# Stepwise changes to a minibinder for a bacterial transcriptional repressor

Target, a bacterial transcriptional repressor (possibly a single domain): MRKSRILKSIKDRGLKITPQRQLIAEVLEGNKEHPSAEDVYKKVIEIAPTVSIATVYKTLNSLADLGIIQRLDVGDSKAHFDPDTKSHSHFVCIKCRKIFDVYEELSIPEIDNGFKVLKGQAIYHGLCKDCENSQ

Starting minibinder: RRRRRLFISRVLEVDDDEFVVLFVSPDGGRWLSFEVELKDGVLEIKSYNADDDEDYDAEDYREDIEEFFRRLQ

Computed backbone of the complex, before any changes:
Amino acid sequence: MRKSRILKSIKDRGLKITPQRQLIAEVLEGNKEHPSAEDVYKKVIEIAPTVSIATVYKTLNSLADLGIIQRLDVGDSKAHFDPDTKSHSHFVCIKCRKIFDVYEELSIPEIDNGFKVLKGQAIYHGLCKDCENSQ
Amino acid sequence: RRRRRLFISRVLEVDDDEFVVLFVSPDGGRWLSFEVELKDGVLEIKSYNADDDEDYDAEDYREDIEEFFRRLQ
Repeated sequence: MRKSRILKSIKDRGLKITPQRQLIAEVLEGNKEHPSAEDVYKKVIEIAPTVSIATVYKTLNSLADLGIIQRLDVGDSKAHFDPDTKSHSHFVCIKCRKIFDVYEELSIPEIDNGFKVLKGQAIYHGLCKDCENSQ
Repeated sequence: RRRRRLFISRVLEVDDDEFVVLFVSPDGGRWLSFEVELKDGVLEIKSYNADDDEDYDAEDYREDIEEFFRRLQ
């Protein structure tokens, strides 16, 4: 039986585990493909065909606003979602548009003007191994 | 007038001994999730949430949930 960190986060915040939250949590749990709302919707309608894409958008954005999942803007005019909220970076392939996790630590610059840095993240753009090799 | 019965579609573990059970109508048009705790073989239905404003009786679903967990043993 699968364990859901997303549902536990919802529960720990005292929020209701509604059917749409349960379905979306299942699609996202452990998902490393950084799906768009449309990608999530396609999976959810396999179980609940009458759910609207508007409901999926609203639920995803709500979970992201609460910090339960991460919303990514990678320049393709679509929001992408990452269930891993730990600080890390991303790589975007400009050819296939796949998004990859990057766990290499960033060098945090010294900001010598009284700022306190809490985290740093990068979004790298380039060609993934498959697209570089397909030339 | 009789509403179609919902069936268990998915079960997820939320915490130790705590689960969410999703019921879905055969056409996928209605769905209902239960928060449950199963401790020492005893099922507690803590709450439910539906996709609609219909009033559901959690006890109508207890036997289905208990049978699901019994079959896992």

Every structure and binding outcome described here was computed, and none came from measurement.

## Candidate 1: V20→A, G29→A and N49→E

Changing V20→A, G29→A and N49→E gave a better predicted binder than the starting design. On the binder's fourth strand, N49 had hydrogen-bonded to the backbone of target I17. E49 instead formed a salt bridge with target K16, a pairing of opposite charges that may have helped. The smaller A20 lost its packing but kept a backbone hydrogen bond to target Q22, while A29, in a loop, lost one to target T50. Their separate effects were unknown, and all three changes passed into the current lead.

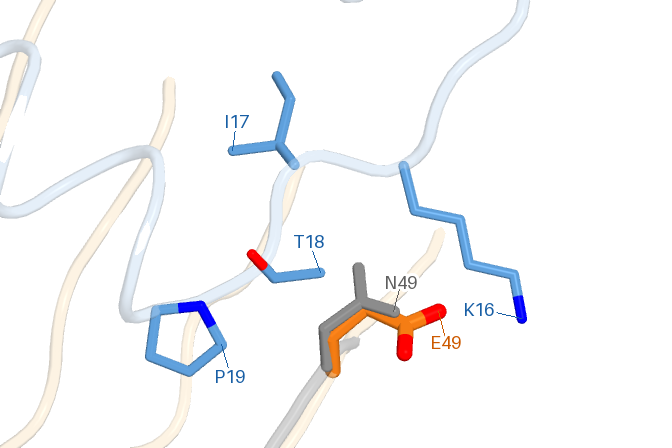
N49→E beside target K16, I17, T18 and P19, with the old side chain gray, the new one orange and target residues blue, as in all close-ups. These views use one predicted model apiece and draw its polar contacts as dashes; some don't hold up in repeat predictions, and the text doesn't count them.

## Candidate 2: R10→Q and E13→L

With R10→Q and E13→L, both on the first strand, predicted binding was reduced relative to the current lead. Neutral Q10 lost arginine's salt bridge to target E26 and its packing against target I47, a plausible cost. L13 retained the backbone hydrogen bonds to target R2 and S4, although it put a nonpolar side chain beside target K3.

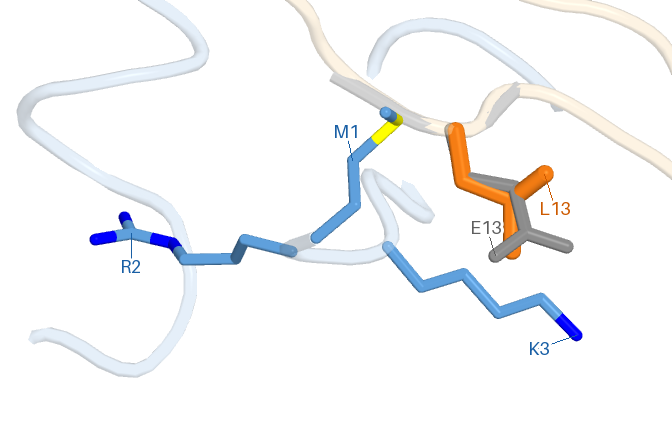
E13→L with target M1, R2 and K3.

## Candidate 3: L22→Y and A50→V

The pair L22→Y and A50→V made a far poorer predicted binder. On the second strand, Y22 met the same target residues as leucine had (P19, Q22 and L23), and V50 still only grazed target P19. However, binder A20 lost its hydrogen bond, and binder L12 lost contact with target A25 and E26. The bulky ring may have disturbed the neighboring fit.

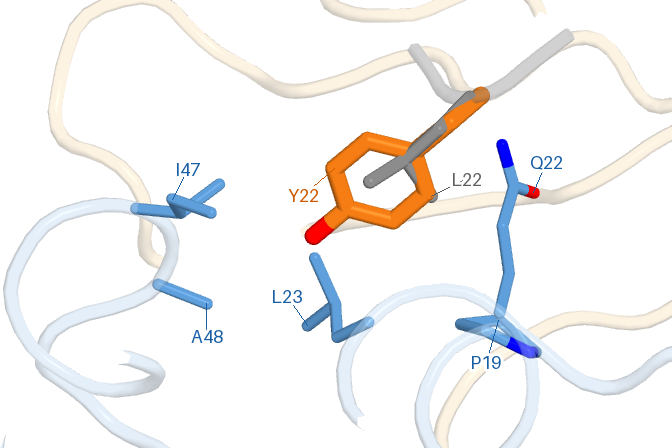
L22→Y with target P19, Q22, L23, I47 and A48.

## Candidate 4: E13→A and L22→W

The candidate carrying E13→A and L22→W was predicted to bind far more weakly. No reliable arrangement of the complex emerged, so its contacts could not be compared. Together with the tyrosine result, this suggested limited room at binder position 22, though E13→A could also have contributed.

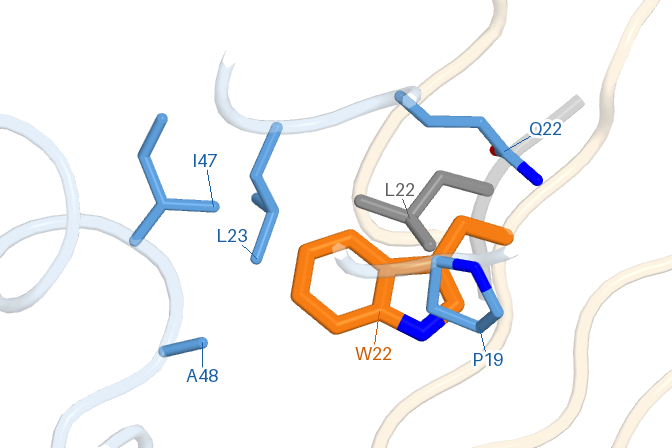
L22→W with target P19, Q22, L23, I47 and A48.

## Candidate 5: L12→F, D51→N and L72→F

Predicted binding fell with L12→F, D51→N and L72→F. On the first strand, L12 had rested against target R2, S4, L7, A25 and E26. Phenylalanine exchanged the A25 contact for one with target Q22, perhaps because a flat ring fitted differently from a branched chain. N51 remained marginal, and F72, in the binder's helix, gained packing on target M1. The binder's G28 also lost its hydrogen bond to target T50.

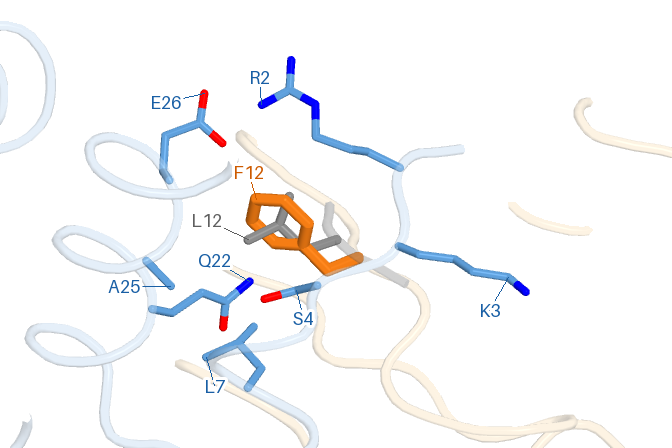
L12→F with target R2, K3, S4, L7, Q22, A25 and E26.

## Candidate 6: L12→Y and S33→D

Introducing L12→Y and S33→D greatly reduced predicted binding. Y12 gained a hydrogen bond to target E26 but left target S4 and A25, while D33, on the third strand, kept serine's contacts with target P19 and Q22. Elsewhere, binder D15 lost its salt bridge to target K11 and binder A20 its hydrogen bond. Again, a ring at position 12 may have unsettled the nearby strands.

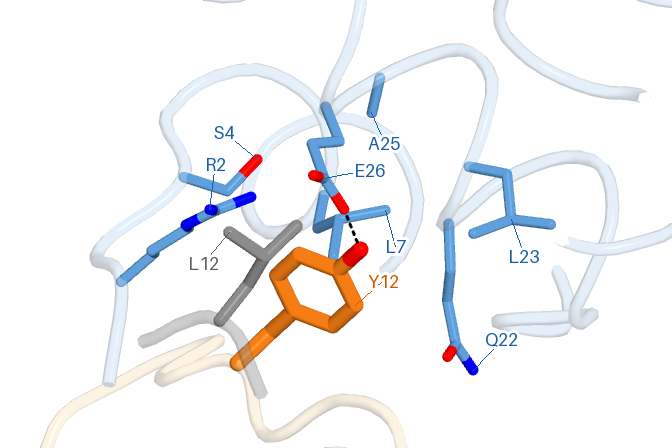
L12→Y with target R2, S4, L7, Q22, L23, A25 and E26.

## Candidate 7: E18→D, A50→M and D51→E

A poorer predicted binder resulted from E18→D, A50→M and D51→E. The shorter D18 still formed a salt bridge with target K11, while M50 and E51 lost the faint contacts of their predecessors. Binder D15 lost its bridge to K11, and binder S33 its hydrogen bond to target Q22. These indirect losses may have mattered, but could not be traced to one change.

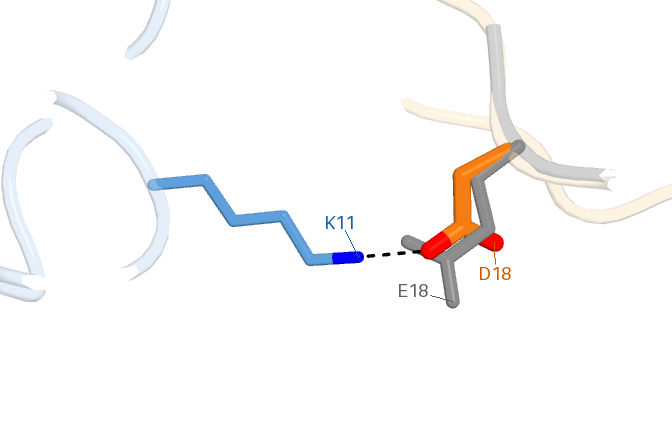
E18→D with target K11.

## Candidate 8: E13→Y, D16→N and V21→P

With E13→Y, D16→N and V21→P, the design was predicted to bind much more weakly. Y13 packed against target M1, R2 and K3 but lost the backbone hydrogen bond to R2, and binder L12 slipped away from target R2, S4 and A25. Position 16 had no lasting contact before or after. P21 hardly met the target, but proline lacks a backbone NH and may have distorted the second strand.

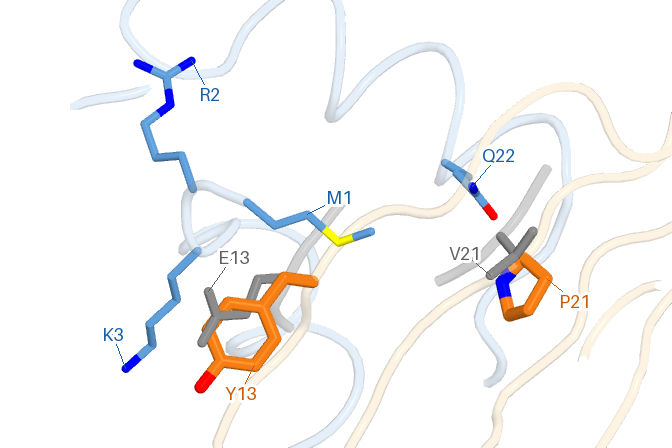
E13→Y and V21→P with target M1, R2, K3 and Q22.

## Candidate 9: L6→F and E35→D

L6→F and E35→D improved predicted binding. On the third strand, E35 had only brushed target K11 and I17, whereas D35 packed against K11 and formed a salt bridge with it, as binder D15 lost its own. Binder S33 also gained a hydrogen bond to the backbone of target I17. Loop position 6 made no stable target contact in either form. Closer contact around K11 and I17 was one possible explanation, and both changes joined the current lead.

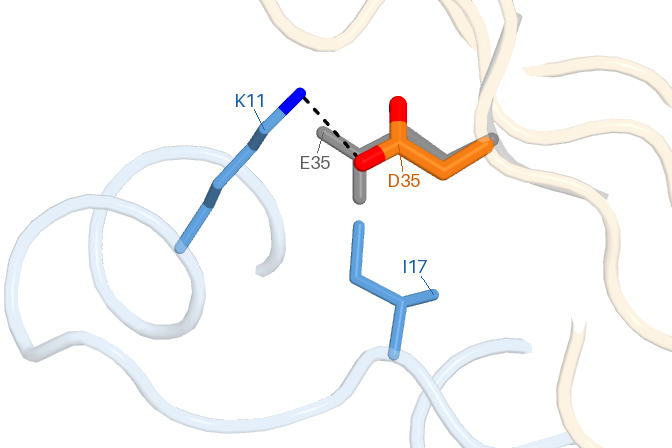
E35→D with target K11 and I17.

## Candidate 10: F19→L, A20→K and E49→K

Predicted binding dropped sharply with F19→L, A20→K and E49→K, and the complex could not be modelled with confidence. In the current lead, F19 lay against target M1, A20 against target I17, and E49 paired with target K16. Lysine at 49 would be expected to repel K16, and lysine at 20 to crowd a site suited to alanine, but neither explanation was tested alone.

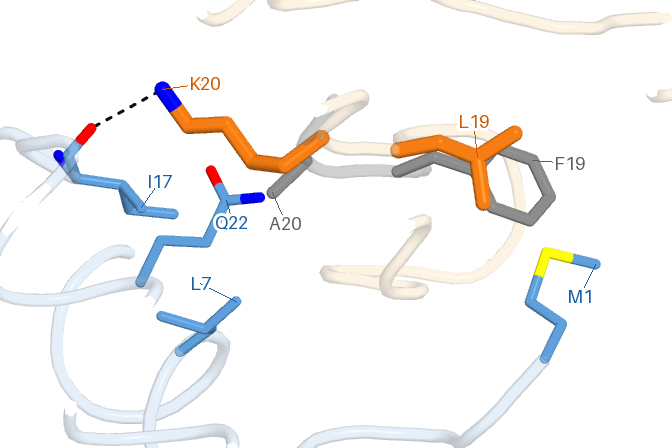
A20→K and F19→L with target M1, L7, I17 and Q22.

## Candidate 11: L12→K, E13→K and V21→A

Combining L12→K, E13→K and V21→A produced a much poorer predicted binder. K12 formed a salt bridge with target E26 but gave up leucine's packing on target R2, S4 and A25. K13 lost the backbone hydrogen bond to R2 and placed positive charge beside target R2 and K3. A21 lost a slight contact with target Q22, and binder R10 stopped packing against target E26 and I47. The new bridge apparently could not offset the disturbed first strand.

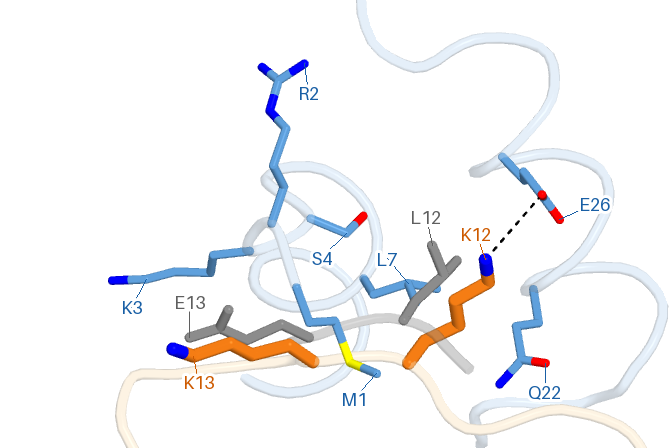
L12→K and E13→K with target M1, R2, K3, S4, L7, Q22 and E26.

## Candidate 12: W31→M and D35→L

After W31→M and D35→L, both on the third strand, the design was predicted to bind more tightly. M31 kept tryptophan's contacts with target P19 and A48 and traded target I47 for L23, so a flexible chain may have suited this nonpolar patch. L35 lost the salt bridge but still packed on target K11, whose side chain is largely hydrocarbon, and binder D15 regained its bridge to that lysine. Position 35 therefore did not seem to need a charge. Both changes entered the current lead.

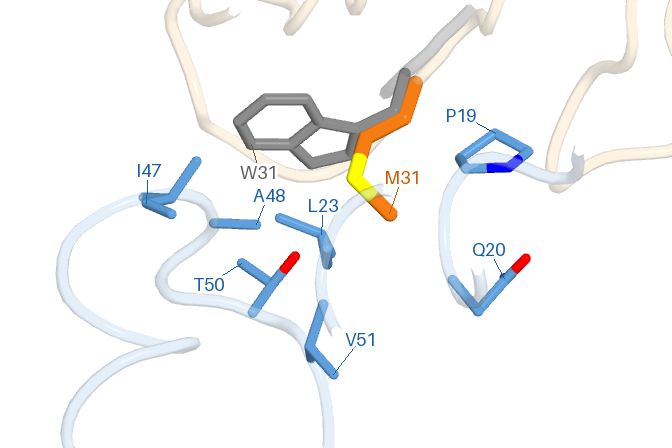
W31→M with target P19, Q20, L23, I47, A48, T50 and V51.

## Candidate 13: E13→Q and V24→L

E13→Q and V24→L left predicted binding essentially unchanged. Q13 preserved the backbone hydrogen bonds to target R2 and S4, suggesting that negative charge was dispensable there. On the second strand, L24 only skimmed target I47 and A48. Binder M31 gained contact with target V51, while binder E49 lost its salt bridge. Neither change was kept.

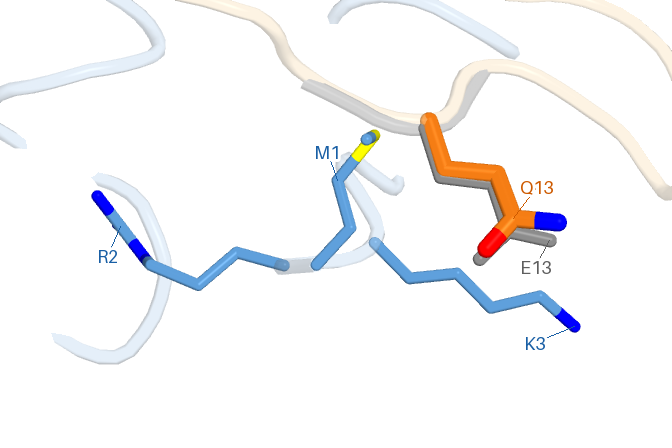
E13→Q with target M1, R2 and K3.

## Candidate 14: V24→M and L32→I

With V24→M and L32→I, predicted binding stayed about level. The longer M24 packed against target I47 and A48, where valine had scarcely reached I47, and position 32 remained at the fringe of target P19. Loss of the binder's E49 salt bridge and of its S33 hydrogen bond to target I17 may have cancelled any gain. The current lead stood.

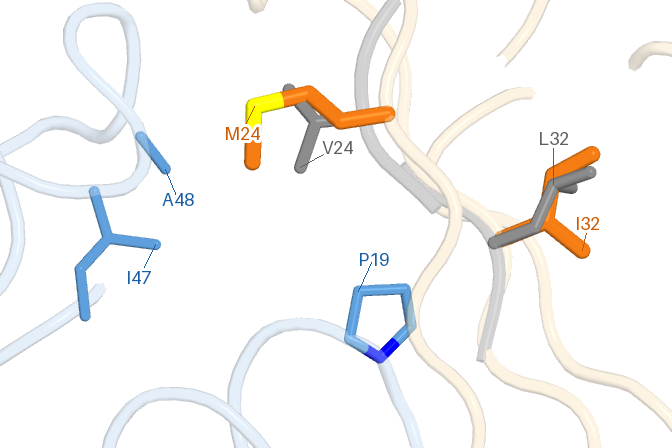
V24→M and L32→I with target P19, I47 and A48.

## Candidate 15: F19→Y and V24→M

The combination of F19→Y and V24→M was neither a clearly better nor a clearly poorer predicted binder. Y19 packed on target M1 as phenylalanine had. M24 again reached target I47 and A48, and again the binder's E49 bridge disappeared. The changes were set aside.

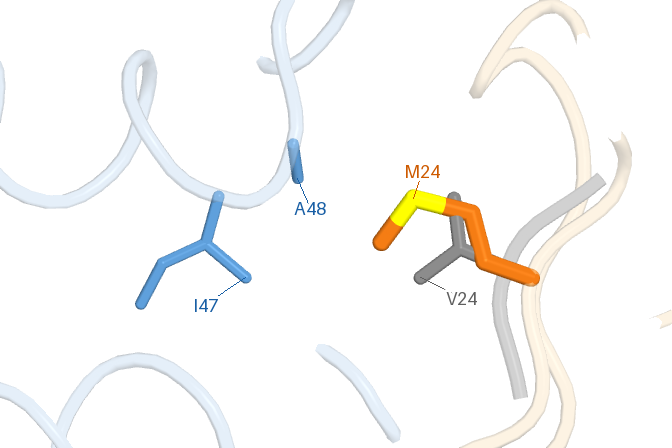
V24→M with target I47 and A48.

## Candidate 16: I65→M and F68→Y

The helix changes I65→M and F68→Y made no clear difference to predicted binding. Position 65 stayed clear of the target, and Y68 touched target M1 more lightly than phenylalanine had, suggesting a peripheral contact. Neither was adopted.

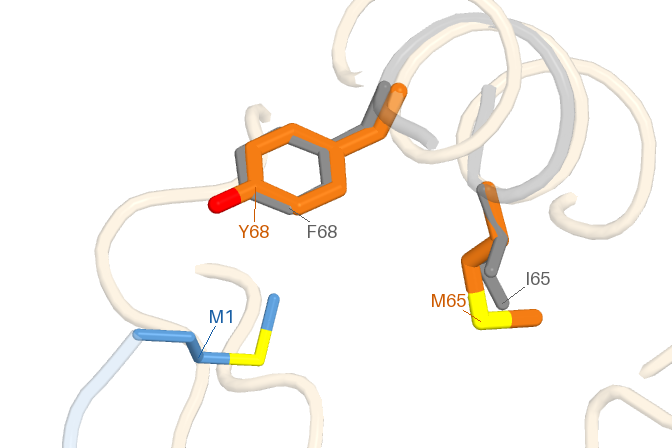
F68→Y and I65→M with target M1.

## The final design and what the target favors

Candidate 12 was the best overall, a far better predicted binder than the start, with a confidently modelled interface. Its net changes were L6→F, V20→A, G29→A, W31→M, E35→L and N49→E.

Final sequence: RRRRRFFISRVLEVDDDEFAVLFVSPDGARMLSFLVELKDGVLEIKSYEADDDEDYDAEDYREDIEEFFRRLQ

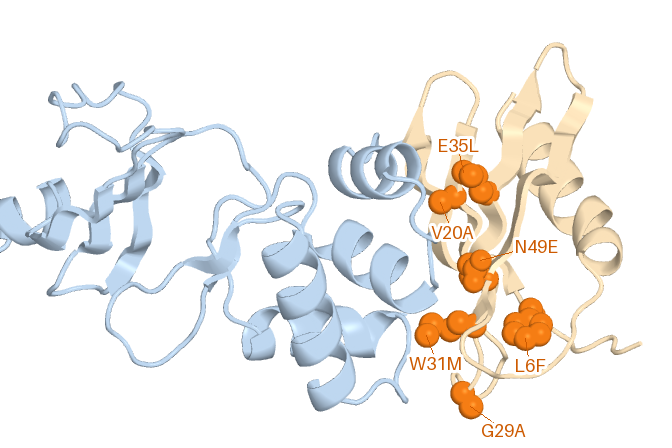
The whole final complex, with the target pale blue, the binder pale orange and side chains that differ from the start as orange spheres.

Because changes always came in groups, preferences at single positions remained inferences. The predictions favored a first strand whose backbone paired with target R2 and S4 through binder position 13, with glutamate or glutamine there. They favored moderately sized nonpolar side chains on the binder: L12 and V14 against target L7, L22 and M31 against target P19 and L23, and L35 along target K11, with a small alanine at 20. Around these, binder R10 paired with target E26, binder D15 and E18 with target K11, and binder E49 with target K16, although that last bridge could be lost without a net predicted cost.

Binder positions 24 and 68 tolerated the substitutions tried, as position 19 did tyrosine. The predictions argued against designs with aromatic rings at 12 or 22, proline at 21, or lysine at 12, 13, 20 or 49.